# Nanobody mutations at the interface with ribosomal protein L22

The target is 50S ribosomal protein L22 from Candidatus Aenigmatarchaeota archaeon.

Target sequence: MKTAIAKVTNAAISLKTSRLLLKEIKGKKVGSAKKLLEGMISKKRDIDGQYHTKTTKEILDIVKSAEANAKNKTMNVDRLFIRNARADKAEKRMLAKSRTPHRGRIGKSASIEIVVEER

Starting nanobody, numbered sequentially along the chain: EVQLVESGGGLVQAGGSLGLSCSASGLTDSIDSMGWYRQAPGKQREFVARIYERGLTHYADTVKGRFTISRDNAKNTVYLQMNSLKPEDTAVYYCSSIDTDNEEYWGQGTLVTVSS

Co-folded model of the target and the binder:
Amino acid sequence: MKTAIAKVTNAAISLKTSRLLLKEIKGKKVGSAKKLLEGMISKKRDIDGQYHTKTTKEILDIVKSAEANAKNKTMNVDRLFIRNARADKAEKRMLAKSRTPHRGRIGKSASIEIVVEER
Amino acid sequence: EVQLVESGGGLVQAGGSLGLSCSASGLTDSIDSMGWYRQAPGKQREFVARIYERGLTHYADTVKGRFTISRDNAKNTVYLQMNSLKPEDTAVYYCSSIDTDNEEYWGQGTLVTVSS
């Protein structure tokens, strides 16, 4: 069974939100997963406060990257499914070598891996 | 053929609690998400909360921490638990579902009145 992978390390996004979004799309057809994520982004005006557009957009971009990698391997993109989707804790980076009052914050990041397969 | 039926509306004192439910019937096995919107008199309909198939939830800032959306997959039913109610929460509450083809379905609404 043919597969393709897209991986992003140390993305500046929420691990908790990433895992929830990946859970929603795992096992779906790639086209359906893209529609779901795009729908979340386009409904921003209807969803106040808890909407994590940055994380959703990053995951959508990773799905698109996995699809593009599959296309480069001559897979049929209309038959692609998300076989696996995981987020792992990335090493926290200290944001502060700065002397300003806003320095010293630890930037949170996650590493994302999405595996698609032709079925 | 998809029907959404809301229930649980009524009159409640400020600071009180009320639970709403919405049952889907017909061809509901392709529902991506279910949610709640509300419309106060003279205002536009506004988003309240949404829950996706596998448990992802979104809330409007005005209800976060006070309202909880949940879903019973076996009954094709979505619930909205409303706590610490305020007069500003007075509205007709509408249930919504979105299927896998992005078709949106609406219930007829249930009135919630919060008195001071």

All structures and binding effects described here are computational predictions, and none has been measured.

## CDR2 and the surface from Leu20 to Tyr51 of the target

The first candidate combines L56I and H58I in CDR2 with T100N in CDR3. Binder Leu56 lies against target Leu20, Glu24 and Met40, His58 meets target Ile47 and Tyr51, and Thr100 has no stable partner. This variant is predicted to bind far more tightly than the starting design, and it becomes the parent, the design on which further mutations are made.

In a shifted pose, Ile56 adds target Leu21 and Tyr51, Ile58 rests on target Gly49, Gln50 and Tyr51, and Asn100 forms a backbone hydrogen bond with target Ser32. Framework Tyr37 also engages target Ile47 and Asp48. Fuller hydrophobic packing plausibly helps, although this comparison cannot apportion the credit.

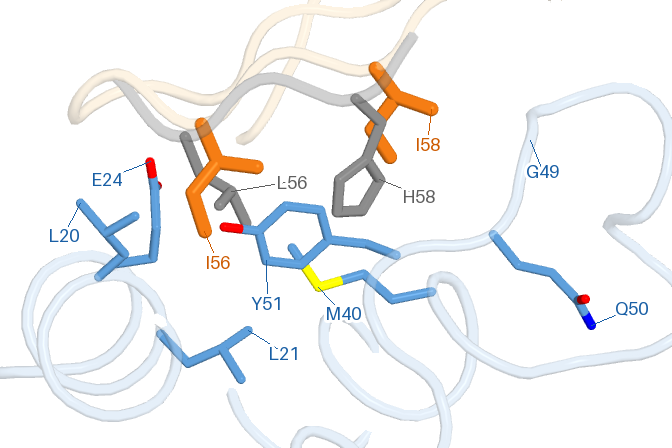
L56I and H58I beside target Leu20, Leu21, Glu24, Met40 and Tyr51, with old side chains in gray, new ones in orange and target residues in blue. Dashes in these pictures mark polar contacts in a single prediction; the text follows the consensus of the predictions, so the two can differ.

## The region around target Glu24 and Lys28

E53K replaces binder Glu53, which makes a salt bridge with target Lys28 and a backbone hydrogen bond with Glu24. Compared with the parent, it produces far looser predicted binding and is dropped. No reliable pose emerges. Repulsion from Lys28 is conceivable, but there are no modelled contacts to establish a cause.

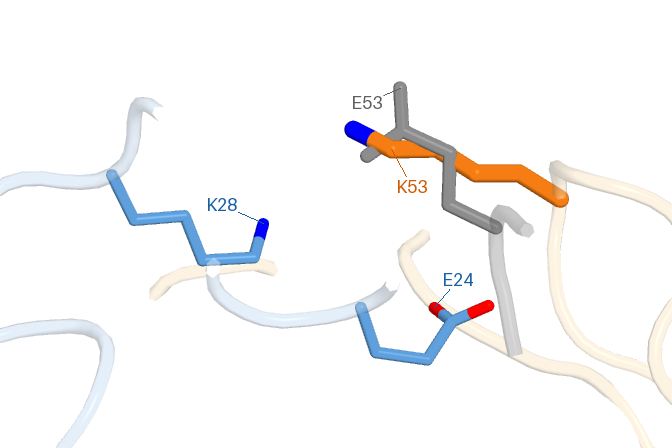
E53K with target Glu24 and Lys28.

The next candidate carries Y52F, N100S and N102S. Binder Tyr52 contacts target Glu24, Leu36 and Met40, while Asn100 bonds to target Ser32 and Asn102 leans on target Lys35. Following these mutations, the target is expected to be bound far worse than by the parent, which stays. The complex cannot be modelled confidently, and the missing hydroxyl cannot be judged apart from the shortened CDR3 side chains.

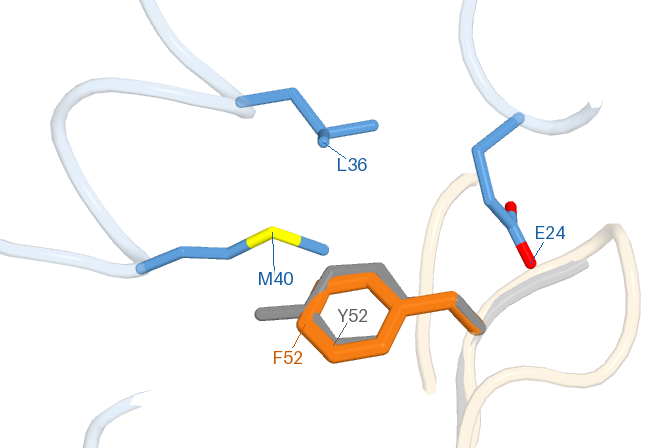
Y52F, laid onto the parent's pose, with target Glu24, Leu36 and Met40.

D32N, Y52R and G55L span CDR1 and CDR2. Binder Asp32 pairs with target Lys28 and touches Leu36, Tyr52 covers target Glu24, Leu36 and Met40, and Gly55 makes a backbone hydrogen bond to Glu24. Together, the mutations leave predicted binding far weaker than the parent's, and they are discarded. The pose is uncertain. A charge against hydrophobic residues or a bulky replacement for a flexible glycine could be responsible, but neither is isolated.

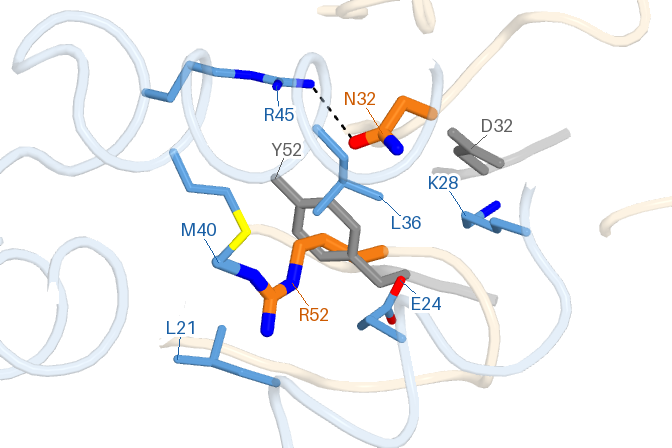
Y52R and D32N near target Glu24, Lys28, Leu36 and Met40.

E53R again replaces the binder glutamate that pairs with target Lys28. It produces roughly equivalent predicted binding, and the parent is retained. Arg53 only grazes target Glu24, and binder Arg54 loses its hydrogen bonds to the backbone of target Lys23 and Lys26. The salt bridge thus appears dispensable, and positive charge alone cannot explain the lysine result.

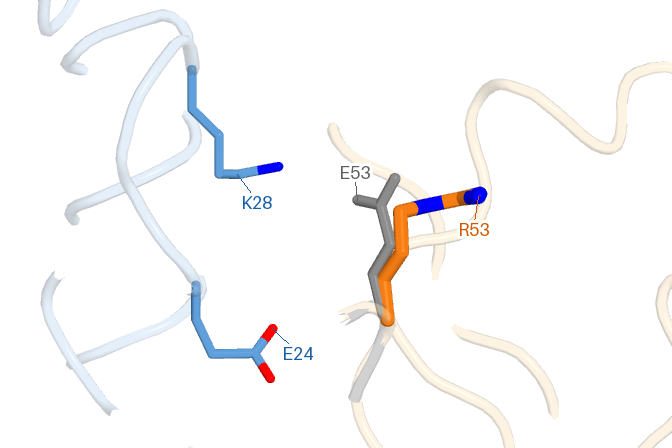
E53R with target Glu24 and Lys28.

E53Y exchanges the same salt-bridging glutamate for a neutral aromatic residue. Following this mutation, the target is expected to be bound about as well as by the parent, which remains in place. Tyr53 keeps the backbone bond to target Glu24, while the salt bridge and the same Arg54 bonds disappear. The position seems to accept quite different side chains, leaving lysine an unexplained exception.

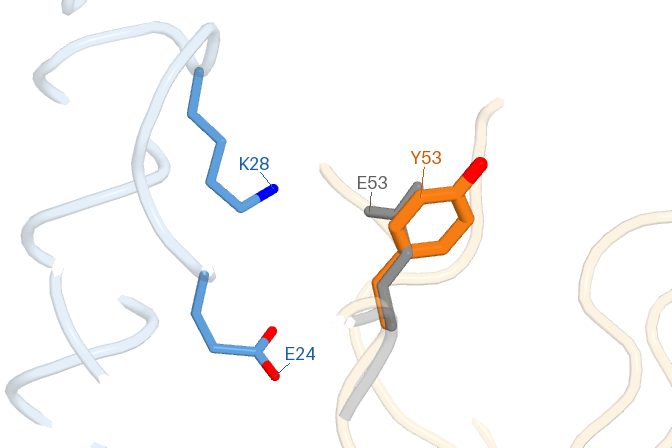
E53Y with target Glu24 and Lys28.

## The target loop from Arg45 to Tyr51

I58L is combined with N100R and D101N. Binder Ile58 sits on target Gly49, Gln50 and Tyr51, Asn100 bonds to target Ser32, and Asp101 makes no lasting contact. This candidate is predicted to bind far less tightly than the parent and is set aside. It has no dependable pose. Either altered branching at position 58 or a more positive CDR3 near a lysine-rich surface might contribute.

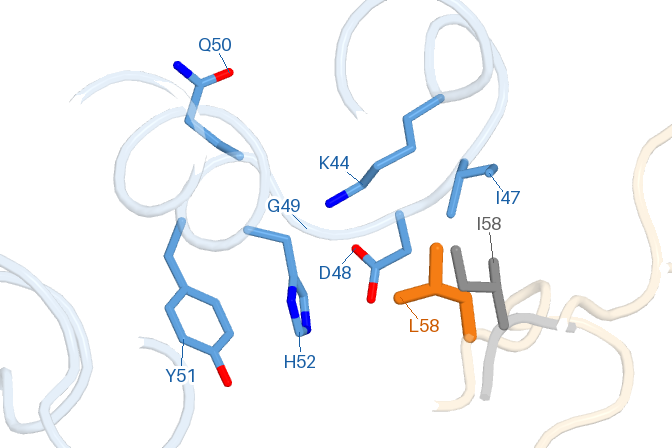
I58L beside target Ile47, Asp48, Gly49, Gln50 and Tyr51.

I58H restores the original histidine where binder Ile58 meets target Gly49, Gln50 and Tyr51. Compared with the parent, the reversion produces looser predicted binding, so isoleucine stays. His58 keeps those neighbors and adds a hydrogen bond to the Gln50 backbone, but binder Tyr37 loses target Ile47 and Asp48. A more compact residue may seat the framework better against this loop, suggesting that H58I contributes to the first candidate's gain.

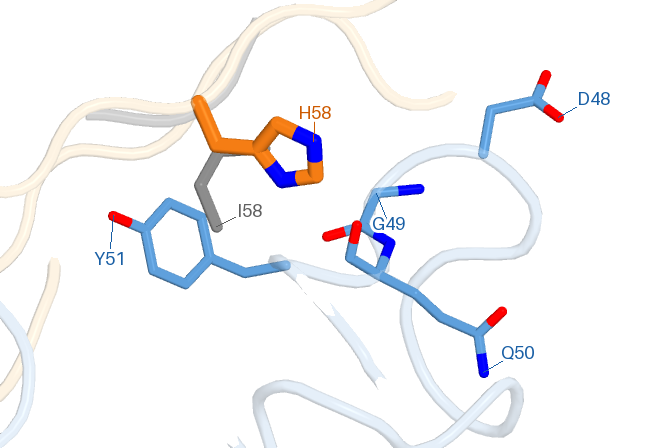
I58H with target Asp48, Gly49, Gln50 and Tyr51.

Another candidate joins R50G, E53Y and I98F. Binder Arg50 just brushes target Asp48, Glu53 engages target Glu24 and Lys28, and Ile98 has no persistent partner. With these mutations, the target is predicted to be bound far worse, and the parent stands. No trustworthy pose is found. Because E53Y alone is tolerated, suspicion falls on R50G, I98F or the combination.

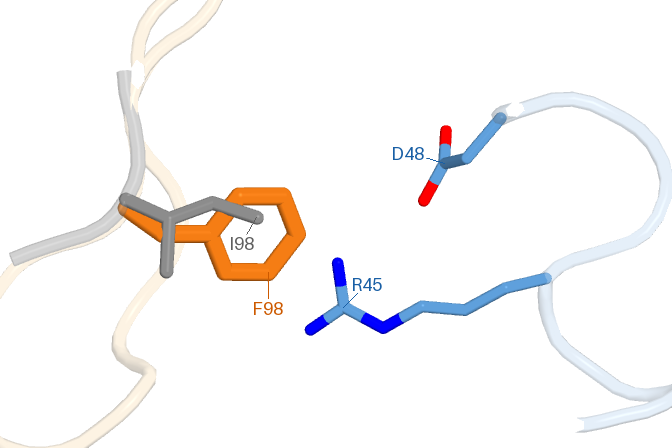
I98F, superposed on the parent's pose, with target Arg45 and Asp48.

## The target helices bearing Leu20, Leu36 and Met40

D32Q lengthens and neutralizes binder Asp32, which forms a salt bridge with target Lys28 and touches Leu36. Taken alone, this mutation is predicted to give tighter binding than the parent's, and the candidate becomes the new parent. Gln32 keeps the Leu36 contact without the salt bridge. Binder Asn102 gains a hydrogen bond to the backbone of target Lys35, while Tyr37 releases target Ile47. A longer neutral side chain may fit this helix better.

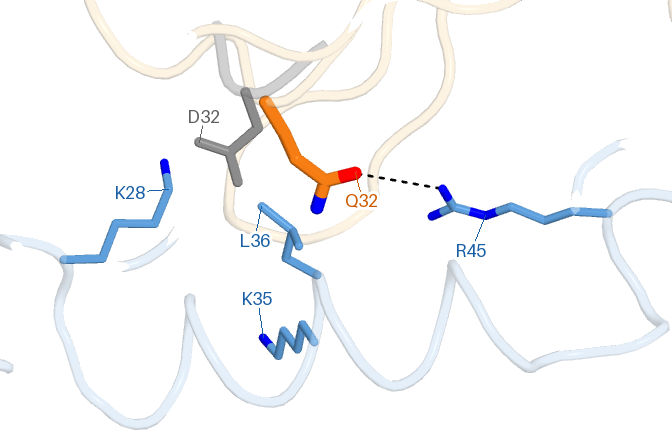
D32Q with target Lys28, Lys35, Leu36 and Arg45.

I56W enlarges binder Ile56, which nestles among target Leu20, Leu21, Glu24, Met40 and Tyr51. Relative to the parent, it produces far looser computed binding and is not kept. Trp56 retains most of these partners but trades target Tyr51 for target His52. Binder Ile58 also loses Tyr51, and framework Phe47 loses target Asp48. The indole is probably too bulky to fit without disturbing neighboring contacts.

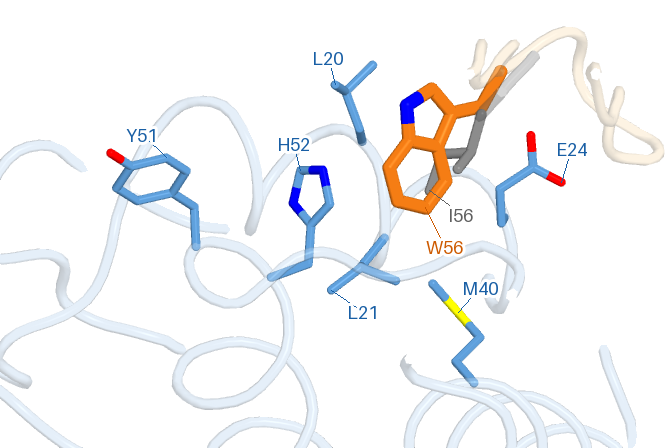
I56W among target Leu20, Leu21, Glu24, Met40, Tyr51 and His52.

Y52I, Y59A and I98L are introduced together. Binder Tyr52 lies across target Glu24, Leu36 and Met40, Tyr59 has no regular target contact, and Ile98 skims target Arg45. Following these mutations, the target is expected to be bound far worse than by the parent, which is retained. The binder cannot be placed with confidence. Loss of aromatic packing at position 52 is one possible cause, but the other mutations cannot be excluded.

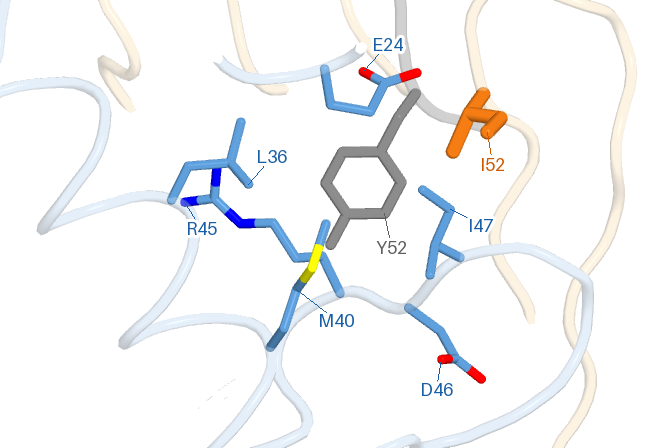
Y52I near target Glu24, Leu36, Met40 and Arg45.

Q32N shortens the binder glutamine resting on target Leu36. On its own, this variant is expected to bind less tightly than the parent, so Gln32 stays. Asn32 still reaches Leu36, but binder Asn102 loses its bond to the backbone of target Lys35. Binder Arg54 gains a bond to the backbone of target Glu24 while approaching the like-charged Lys28. Since both amides are neutral, length appears to matter here.

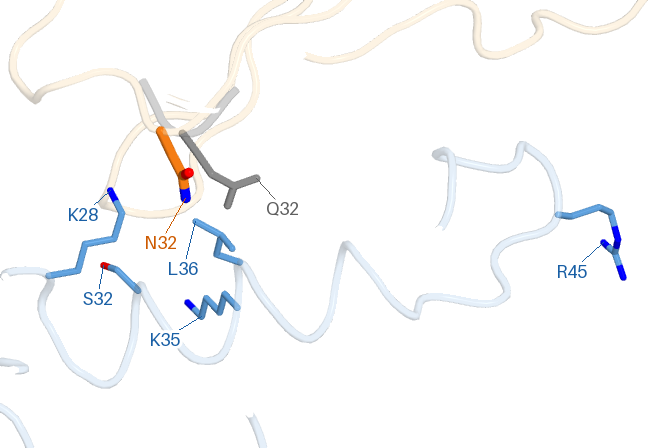
Q32N with target Lys28, Ser32, Lys35 and Leu36.

## The CDR2 and CDR3 face of the binder

I58T puts a smaller, polar residue in place of binder Ile58, which now contacts target Gly49 and Tyr51. Compared with the parent, it produces tighter predicted binding and is carried forward. Thr58 touches only Tyr51, but binder Tyr37 and Phe47 engage target Asp46, and binder Arg50 settles against target Arg45. Some contacts lapse, including binder Tyr52 with target Glu24 and the Asn102 hydrogen bond to target Lys35. A small β-branched residue may let the target loop fit better, consistent with histidine faring worse than isoleucine.

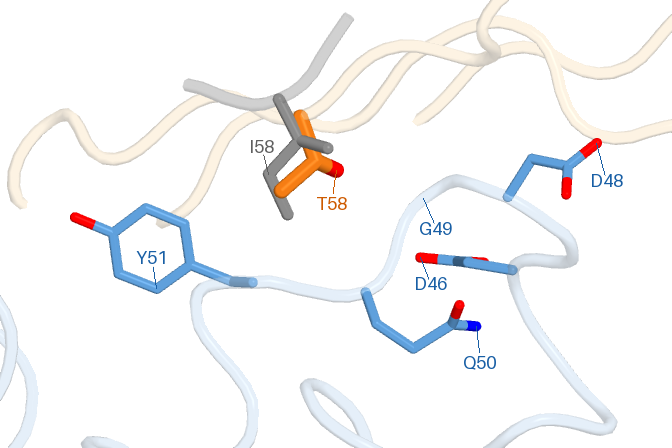
I58T with target Asp46, Asp48, Gly49, Gln50 and Tyr51.

E53Q, G55T and N102R alter both loops. Binder Glu53 and Gly55 make backbone hydrogen bonds to target Glu24, Glu53 also pairs with Lys28, and Asn102 rests on target Lys35. After these mutations, the target is predicted to be bound far worse than by the parent, which stays. The pose is unresolved. Given the tolerance of position 53 for some replacements, glycine loss or an arginine beside Lys35 is a reasonable suspect, though neither is tested alone.

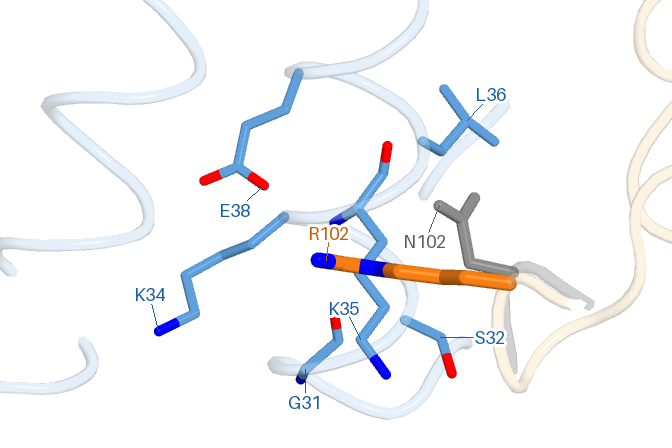
N102R, laid onto the parent's pose, near target Ser32, Lys34, Lys35 and Glu38.

R50L, Y52F and I56L all fall in CDR2. Binder Arg50 lies against target Arg45 and forms a salt bridge with Asp46. Tyr52 hydrogen bonds to that arginine and covers target Leu36 and Met40, while Ile56 contacts target Leu20, Leu21, Glu24, Met40 and Tyr51. This candidate is expected to bind far less tightly than the parent and is not adopted.

The pose shifts, Leu50 scarcely reaches Arg45, and binder Tyr37 and Phe47 move from Asp46 to Arg45. Phe52 keeps its packing without the hydrogen bond, and Leu56 exchanges Leu21, Met40 and Tyr51 for target Ile47. Both polar and hydrophobic losses probably contribute.

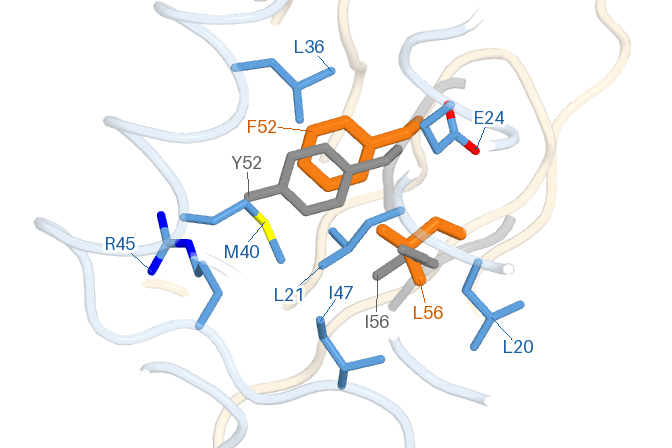
I56L and Y52F with target Leu20, Leu21, Glu24, Leu36, Met40, Arg45 and Ile47.

## The interface as a whole

The best design carries D32Q, L56I, H58T and T100N. It has a confidently modelled interface and is predicted to bind far more tightly than the starting nanobody.

Final sequence: EVQLVESGGGLVQAGGSLGLSCSASGLTDSIQSMGWYRQAPGKQREFVARIYERGITTYADTVKGRFTISRDNAKNTVYLQMNSLKPEDTAVYYCSSIDNDNEEYWGQGTLVTVSS

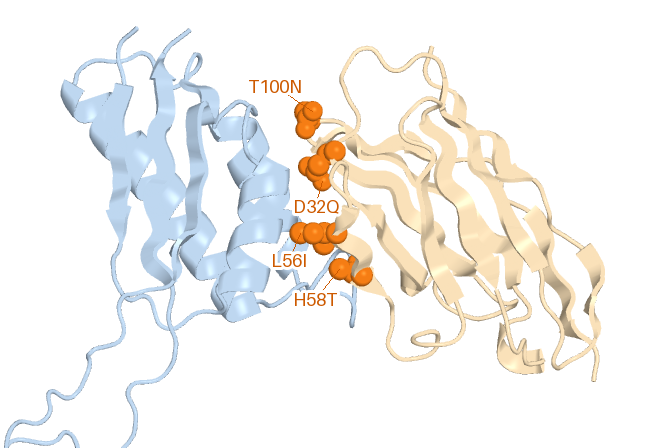
The final complex, with the target in pale blue, the binder in pale orange and side chains that differ from the start as orange spheres.

The predictions favor an interface centered on CDR2. Binder Ile56 fills the patch formed by target Leu20, Leu21, Met40 and Tyr51, Tyr52 covers target Leu36 and Met40, and residues 53 to 56 hold target Glu24 through backbone hydrogen bonds. At position 58, a small β-branched side chain is preferred, with threonine ahead of isoleucine and isoleucine ahead of histidine. With threonine there, binder Tyr37, Phe47 and Arg50 gather around target Asp46. At position 32, the longer neutral glutamine outperforms aspartate and asparagine, while in CDR3, Asn100 and Asn102 meet target Lys28, Ser32 and Lys35.

The predictions disfavor tryptophan at position 56 and lysine at 53, although arginine and tyrosine are tolerated at 53. Every candidate that replaces binder Arg50, Tyr52, Gly55, Ile98, Asn100 or Asn102 fares far worse, but always with other mutations present, so keeping these residues is a precaution. Overall, predicted binding seems to depend more on side chains of suitable size and shape than on salt bridges to target Lys28.